Mutational analysis of a minibinder designed against PilT

The surface of twitching motility protein PilT that the binder covers centres on one helix, flanked by the loop that precedes it and by part of a second helix. The binder is a 69-residue minibinder, and the target sequence may represent a single domain of PilT.

Target sequence: MVQIIAGRKGKGKTKFLLDKANEAIKNADGSVVYLDKSSKHMYELNNKIRLINVSDYPIDSPEGFIGFISGIISQDRDLESLFLDSFLKVAALEGEDMTSTIDILEKISEKYKIHFILSVSADKEELPESVKKNVIIAL

Starting design: QKKKKTKEEEEEEERLERKAREYFGDAGEDALEELKALGISSLAALRAMAAILYGGIEAMRKENEARRQ

A model of the two together, with the target as the first chain:
């Protein structure tokens, strides 16, 4: 499943995302990965959670982002959930329509049984209509 | 019925196949097929996939260069 925490910058999305990641690792049989544009939240995450700083990788398009996700899955057959801070920045979707990228993530989630939890810097009302159903927290 | 590919489409497919083999070796066809199954066929996807899988590629090049010296 693909779940979204929606809200403009400064509304506390990262705290919810960190809390969910730390809760997920408690009951995980597989691995938990946290993607971020920096390493500044490293000490707020359980040390069993793999933090990946995506700034170190060549992601400059939504297709590049999907290729990156596919690579993580290939190297980690036990991947259970993937938490994504700053989704629009990480996926190169700022100012773009996220619908097709969300649809691809839903296909990946169904095929590989991976839970995606995304922090999206937008009000829920700004999201494409088909994406609003994915919002679990609107801040 | 199958659509006939244009010359430009064939050349782009060959380029992607070459890059996939460059990045993934014998696994290149499988990597490209995985992305195609998701509706993606681009160099950007291949590059990012290779970077996370083989993040040590740059480190290996530096190590090989140092051994030559």
């Amino acid at each position: 499943m693909v779940q979204i925490i929606a809200g403009r910058k400064g509304k506390g999305k990262t705290k919810f995302l960190l809390d969910k990641a730390n809760e997920a690792i408690k009951n995980a049989d597989g691995s938990v990965v946290y993607l971020d544009k920096s390493s500044k939240h490293m000490y707020e995450l359980n040390n069993k959670i793999r933090l990946i700083n995506v700034s170190d990788y060549p992601i400059d398009s939504p297709e590049g982002f999907i290729g990156f996700i596919s690579g993580i899955i290939s190297q980690d057959r036990d991947l259970e959930s993937l938490f994504l801070d700053s989704f629009l920045k990480v996926a190169a979707l700022e100012g773009e329509d996220m619908t097709s990228t969300i649809d691809i993530l839903e296909k990946i989630s169904e095929k590989y049984k991976i839970h995606f939890i995304l922090s999206v810097s937008a009000d829920k009302e700004e999201l494409p209509e088909s994406v609003k159903k994915n919002v679990i927290i609107a801040l | 019925q199958k659509k006939k590919k244009t010359k430009e489409e064939e050349e782009e497919e060959e380029r992607l196949e070459r890059k996939a083999r460059e990045y993934f070796g014998d696994a290149g066809e499988d990597a490209l097929e995985e992305l195609k199954a998701l509706g993606i066929s681009s160099l950007a996807a291949l590059r990012a996939m290779a970077a996370i899988l083989y993040g040590g590629i740059e480190a290996m090049r530096k190590e090989n260069e140092a051994r030559r010296q």

Initially, the binder's third helix lays A48, M49, A51, I52 and L53 across the target's central helix and preceding loop. From the binder's second helix, E34 and L38 reach target Y112 and I108, while I40 and S42 in the connecting loop meet target E63.

Nothing here is measured in the laboratory: all structures and outcomes are computed predictions. Each design is made from the running best, at first the starting design, and compared with it. Mutations are carried forward only where stated.

1. By the model's reckoning, the E34H variant binds about as well as the running best. In the binder's second helix, glutamate hydrogen-bonds to target Y112. Histidine keeps that bond, adds one to target S70 and rests against both residues. The added contacts bring no evident advantage, and E34 stays.

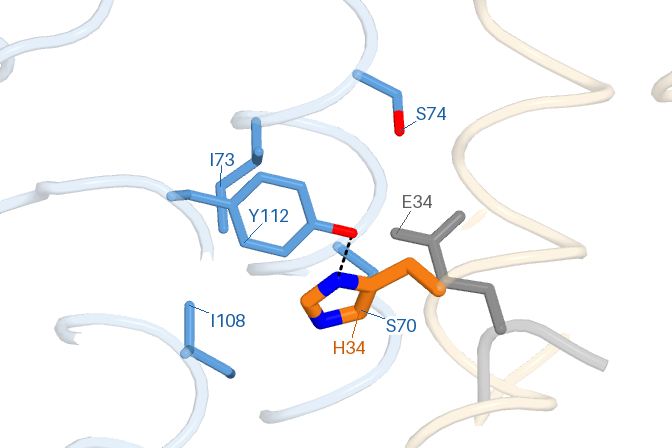
Binder mutation E34H, with the old side chain in gray, the new one in orange, and target S70, I73, S74, I108 and Y112 in blue. In every panel, a dashed line is a polar contact in that particular model; the text counts only contacts that most of the models share.

2. Together, A45T and I52N weaken predicted affinity for the target. Both lie in the third helix, where I52 sits among target Y57, F68, G71 and I72. The binder now adopts a different pose, with asparagine hydrogen-bonded to the backbone of target P58 and lying against I59, G64 and F68. Threonine meets target E63, which alanine only grazes. Removing isoleucine from a hydrophobic patch is a plausible cause, although the two mutations are not separated.

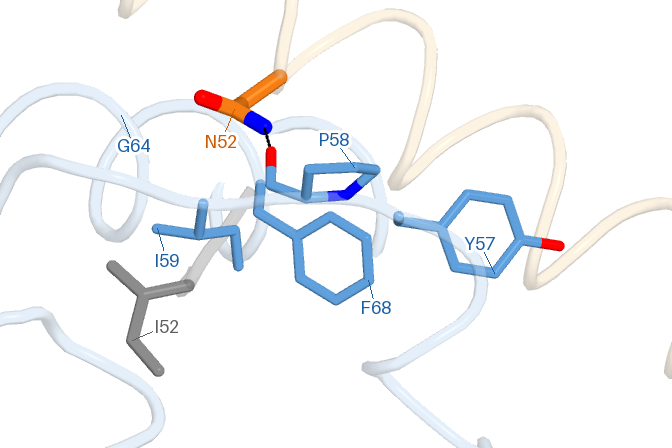
I52N near target Y57, P58, I59, G64 and F68, with the old binder laid onto the new pose.

3. The predicted consequence of E34D with A48E is greatly weakened binding. The variant cannot be placed reliably on the target, so only the old contacts offer clues. Aspartate may be too short to preserve the hydrogen bond to target Y112, and glutamate would bring bulk and charge to the spot where A48 fits against target G64 and F68. Either could contribute.

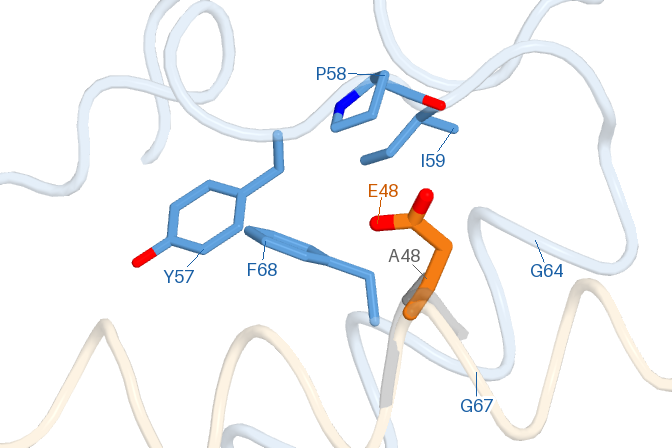
A48E with target Y57, P58, I59, G64, G67 and F68.

4. The variant carrying S42T and L53M is modelled as roughly equal to the running best. In the binder's loop, threonine touches target E63 but lacks serine's hydrogen bond to it. Methionine retains leucine's contact with target G71, reaches S74 and engages Q75 through a backbone hydrogen bond, while binder R47 gains contact with target P58. Gains and losses may cancel, and neither mutation is kept.

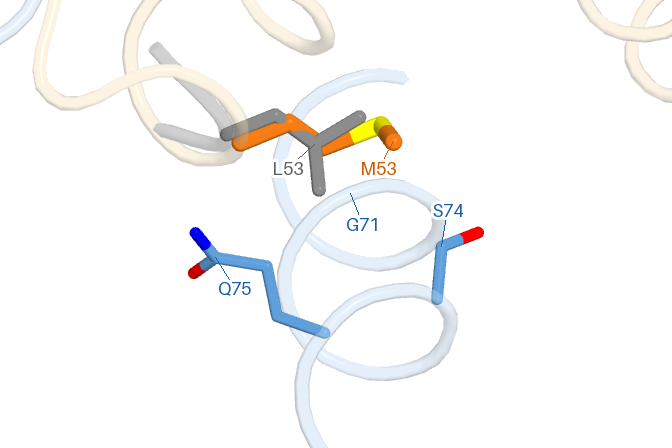
L53M beside target G71, S74 and Q75.

5. Combining A45L and A48P sharply lowers predicted affinity. No reliable bound arrangement emerges. In the running best, A45 skims target E63, G64 and G67, and A48 rests on target G64 and F68. Glycines let a partner helix approach closely, so leucine may be too large here, while proline, which lacks a backbone amide hydrogen, may distort the third helix.

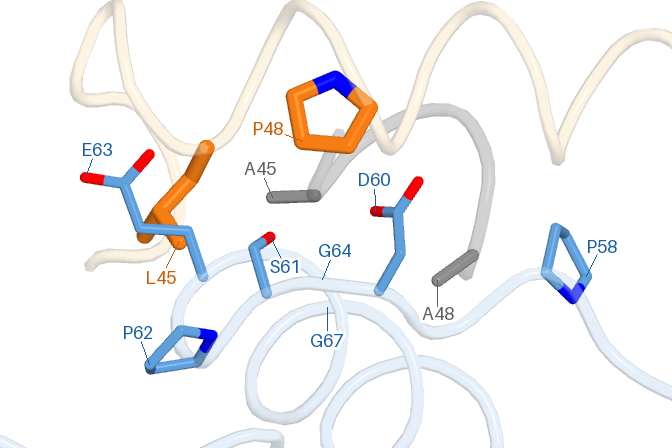
A48P and A45L near target P58, E63, G64 and G67, with the variant laid onto the earlier design's pose.

6. The expected consequence of L35V is weakened binding. This second-helix leucine only brushes target G67 and S70, and the valine variant has no dependable placement, so the contacts do not explain the loss. Valine's shorter reach or its lower preference for helices may be responsible.

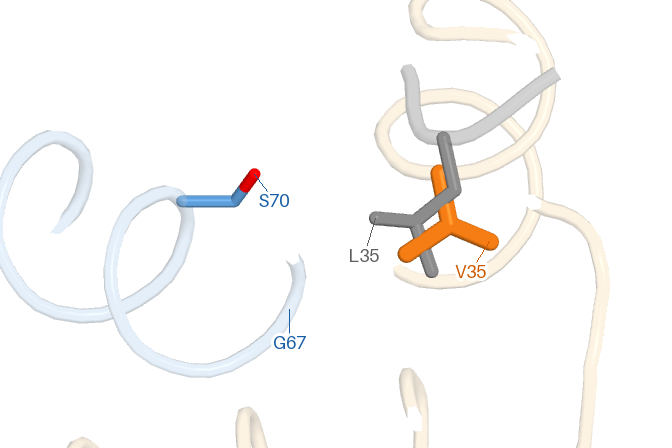
L35V opposite target G67 and S70.

7. By the model's reckoning, the G56L variant is a far stronger binder than the running best. Glycine makes no lasting target contact, whereas leucine extends from the third helix onto target I72 and Q75. Elsewhere, binder D30 and E34 form salt bridges with target R77 and K111, respectively, and E34 settles against target Y112. In exchange, binder M49 leaves target S70, and binder I52 and L53 lose their contacts with target Q75. Leucine probably buries more hydrophobic surface and may also steady the helix. G56L is carried forward.

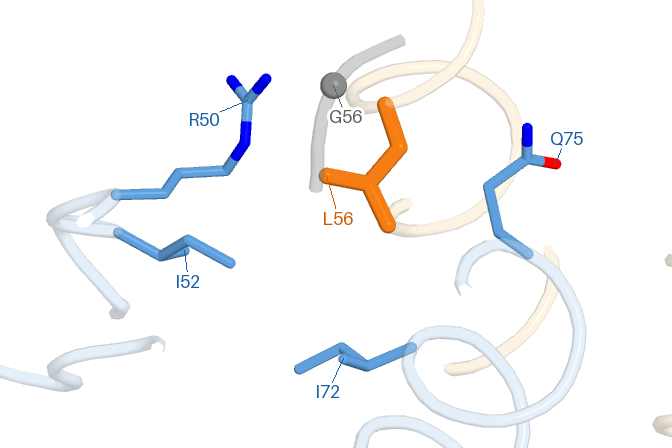
G56L among target R50, I52, I72 and Q75, with the old binder laid onto the new pose.

8. The pair L35I and M49L greatly reduces computed affinity. In the running best, L35 now lies against target I66, G67 and S70, but isoleucine merely grazes the last two. At binder position 49, leucine keeps methionine's contact with target G67. The lost packing and the earlier L35V result suggest that branching next to the backbone suits position 35 poorly, though M49L may share the blame.

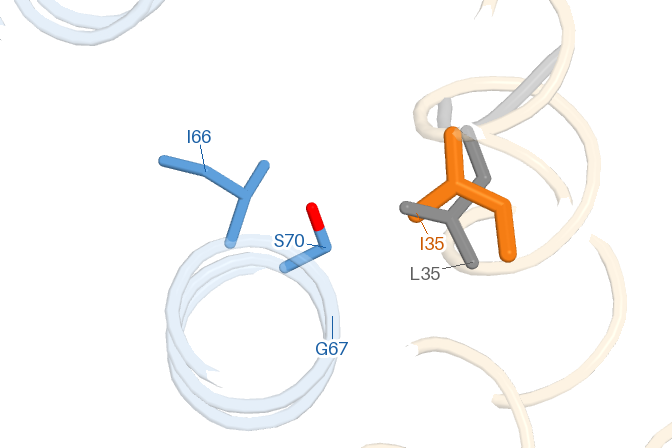
L35I facing target I66, G67 and S70.

9. The predicted consequence of A44S is strengthened binding. Near the start of the third helix, alanine scarcely reaches target S61 and G64. Serine hydrogen-bonds to D60 and S61 in the target's loop, and its hydroxyl appears to suit this polar edge while adding little bulk. A44S joins G56L in the running best.

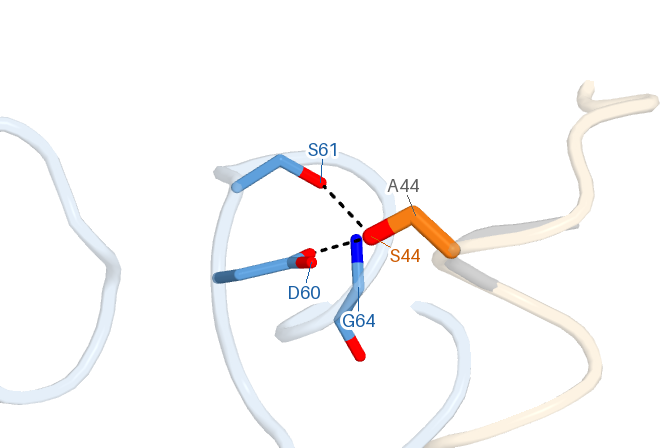
A44S beside target D60, S61 and G64.

10. The L56N variant is modelled as a much weaker binder than the running best. Leucine's contacts with target I72 and Q75 disappear, asparagine finds no steady partner, and the pose shifts. Binder I52 and L53 regain target Q75, but the second helix loses the D30 salt bridge to target R77, the A31 backbone hydrogen bond to target S74 and the packing of E34 against target Y112. This partial reversal of design 7 suggests that leucine's hydrophobic contact helps seat the whole binder.

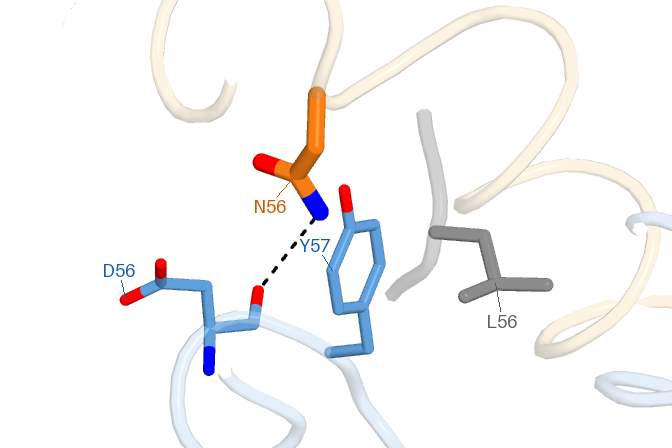
L56N with target D56 and Y57, the old binder laid onto the new pose.

11. I40V lowers predicted affinity for the target. From the binder's loop, both side chains touch target E63 and I66, so no change of partners accounts for the result. Valine is one carbon smaller and may fill the same space less completely.

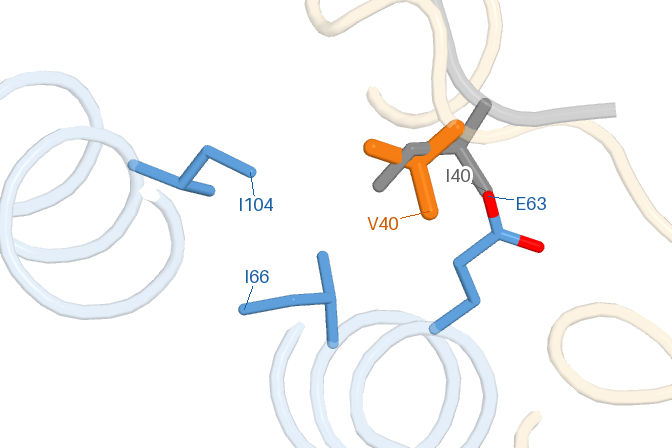
I40V near target E63, I66 and I104.

12. The computed consequence of the binder mutations L56V and E63A is weakened binding. Valine still meets target Q75 but no longer reaches I72, and alanine removes the salt bridge between binder E63, in the third helix, and target R50. The backbone hydrogen bond to target S74 also moves from binder A31 to A27. The loss may reflect shorter hydrophobic reach, the missing charge pair or both.

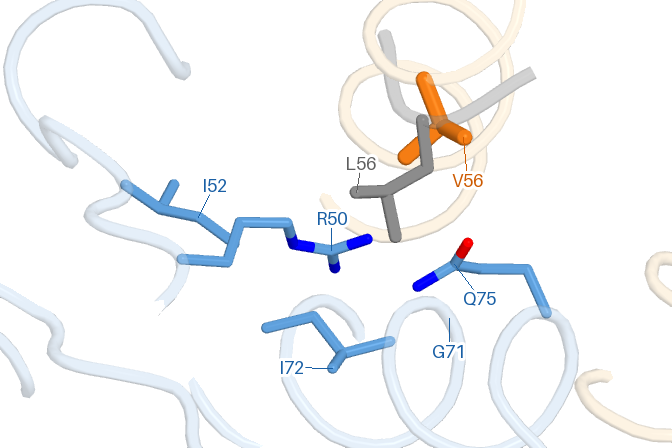
L56V among target R50, I52, G71, I72 and Q75.

13. By the model's reckoning, the A51G variant binds more weakly than the running best. The alanine methyl group rests on target P58, whereas glycine makes only a glancing contact with target Y57. Losing this small nonpolar contact probably matters, and glycine may also loosen the third helix.

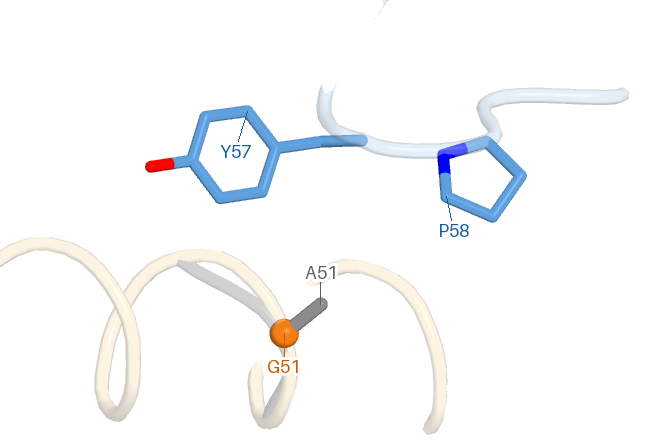
A51G next to target Y57 and P58.

14. A48Q reduces the expected affinity. Glutamine keeps alanine's contacts with target G64 and F68, reaches I59 and hydrogen-bonds to the backbone of P58. However, binder A51 comes away from target P58, the contact also lost in design 13. The longer polar side chain seems to disturb a close fit by more than its new interactions repay.

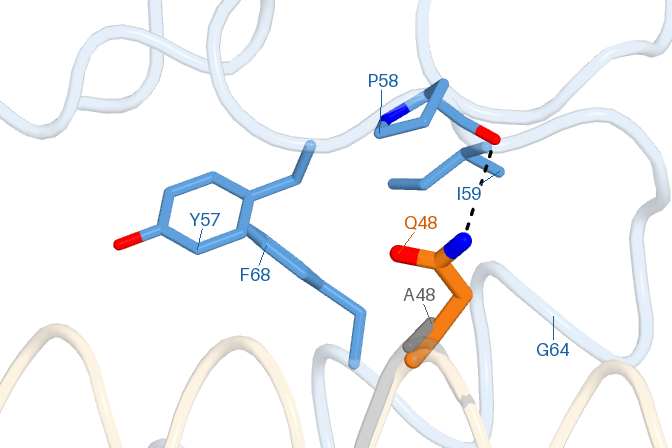
A48Q with target Y57, P58, I59, G64 and F68.

15. The predicted consequence of E34I with L53Q is strengthened binding. Position 34 gives up its salt bridge to target K111 and its hydrogen bond to Y112, and isoleucine instead nestles among target S70, I73 and Y112. Glutamine keeps leucine's contact with target G71 and adds Q75, which binder I57 now touches too. Nonpolar packing may be worth more than the polar bonds at position 34, and glutamine may suit its polar neighbour, but neither mutation is tested alone. Both are carried forward.

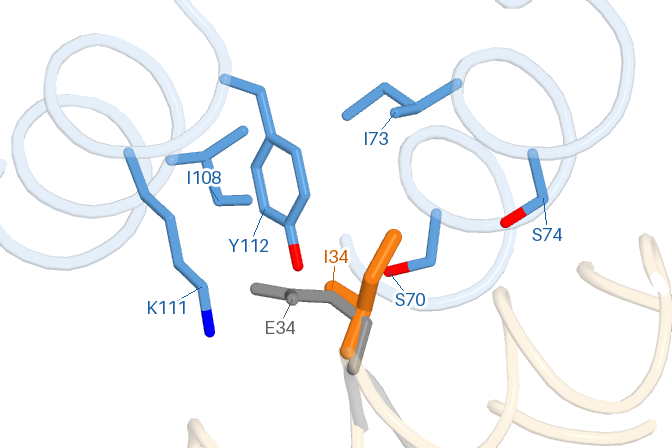
E34I among target S70, I73, S74, I108, K111 and Y112.

16. Together, L38D and I40V severely weaken predicted affinity. L38 covers target I104, K107 and I108. Aspartate forms a salt bridge with K107 and still touches I104, but loses I108. Valine retains target I66 alone, and binder S42 loses its hydrogen bond to target E63. New contacts from binder A31, I34 and A45 do not compensate. I40V is already unfavourable in design 11, and a charge beside the target's isoleucines probably deepens the loss.

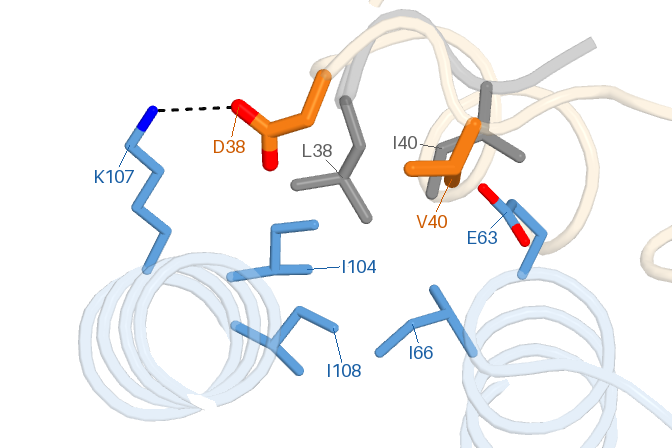
L38D and I40V with target E63, I66, I104, K107 and I108.

17. The variant carrying D30E and I52K is modelled as a far weaker binder than the running best. Its position on the target is too uncertain to assign contacts. Beforehand, binder D30 pairs with target R77, and binder I52 is surrounded by target I52, Y57, F68, G71 and I72. Glutamate preserves the negative charge, whereas lysine would put a charge into a hydrophobic patch, making I52K the likelier cause, though it is not isolated.

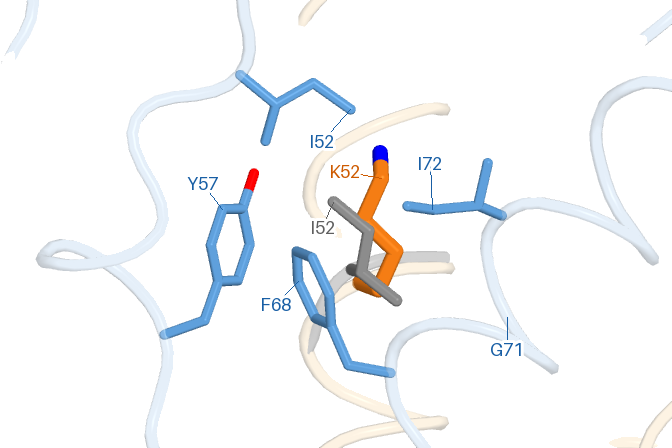
Binder mutation I52K with target I52, Y57, F68, G71 and I72.

The overall best is design 15, which carries E34I, A44S, L53Q and G56L and is predicted to bind far more strongly than the starting design.

Final design: QKKKKTKEEEEEEERLERKAREYFGDAGEDALEILKALGISSLSALRAMAAIQYGLIEAMRKENEARRQ

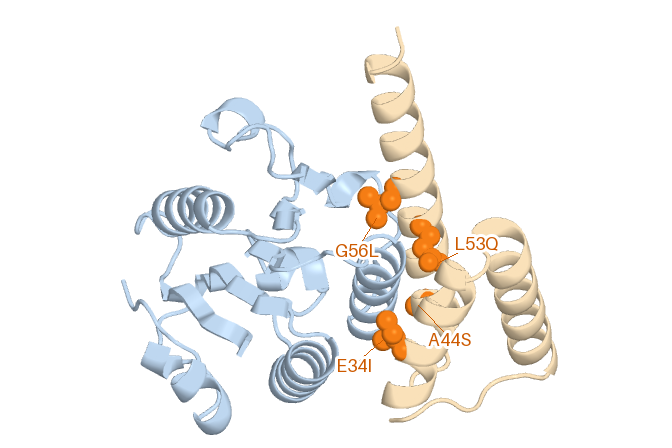
The final complex, with the target in pale blue, the binder in pale orange and the side chains that differ from the start as orange spheres.

The predictions favour a binder that covers the target's central helix with closely fitted nonpolar side chains. On the binder's third helix, these are isoleucine at 52 against target Y57, F68 and I72, leucine at 56 reaching target I72, and small alanines at 48 and 51 over target G64 and P58. On the second helix and loop, they are leucines at 35 and 38 and isoleucine at 40, covering target I66, I104 and I108. Isoleucine at 34 and glutamine at 53 are favoured as a pair.

Polar groups fare best around the edge, where binder S44 bonds to target D60. The final design also pairs binder D30, S42 and E63 with target R77, E63 and R50, respectively, although their separate contributions are untested. The predictions argue against charged or polar replacements at binder positions 38, 48, 52 and 56, branching next to the backbone at 35, proline at 48, and smaller side chains at 40, 51 and 56, with the caution that several of these lessons rest on paired mutations.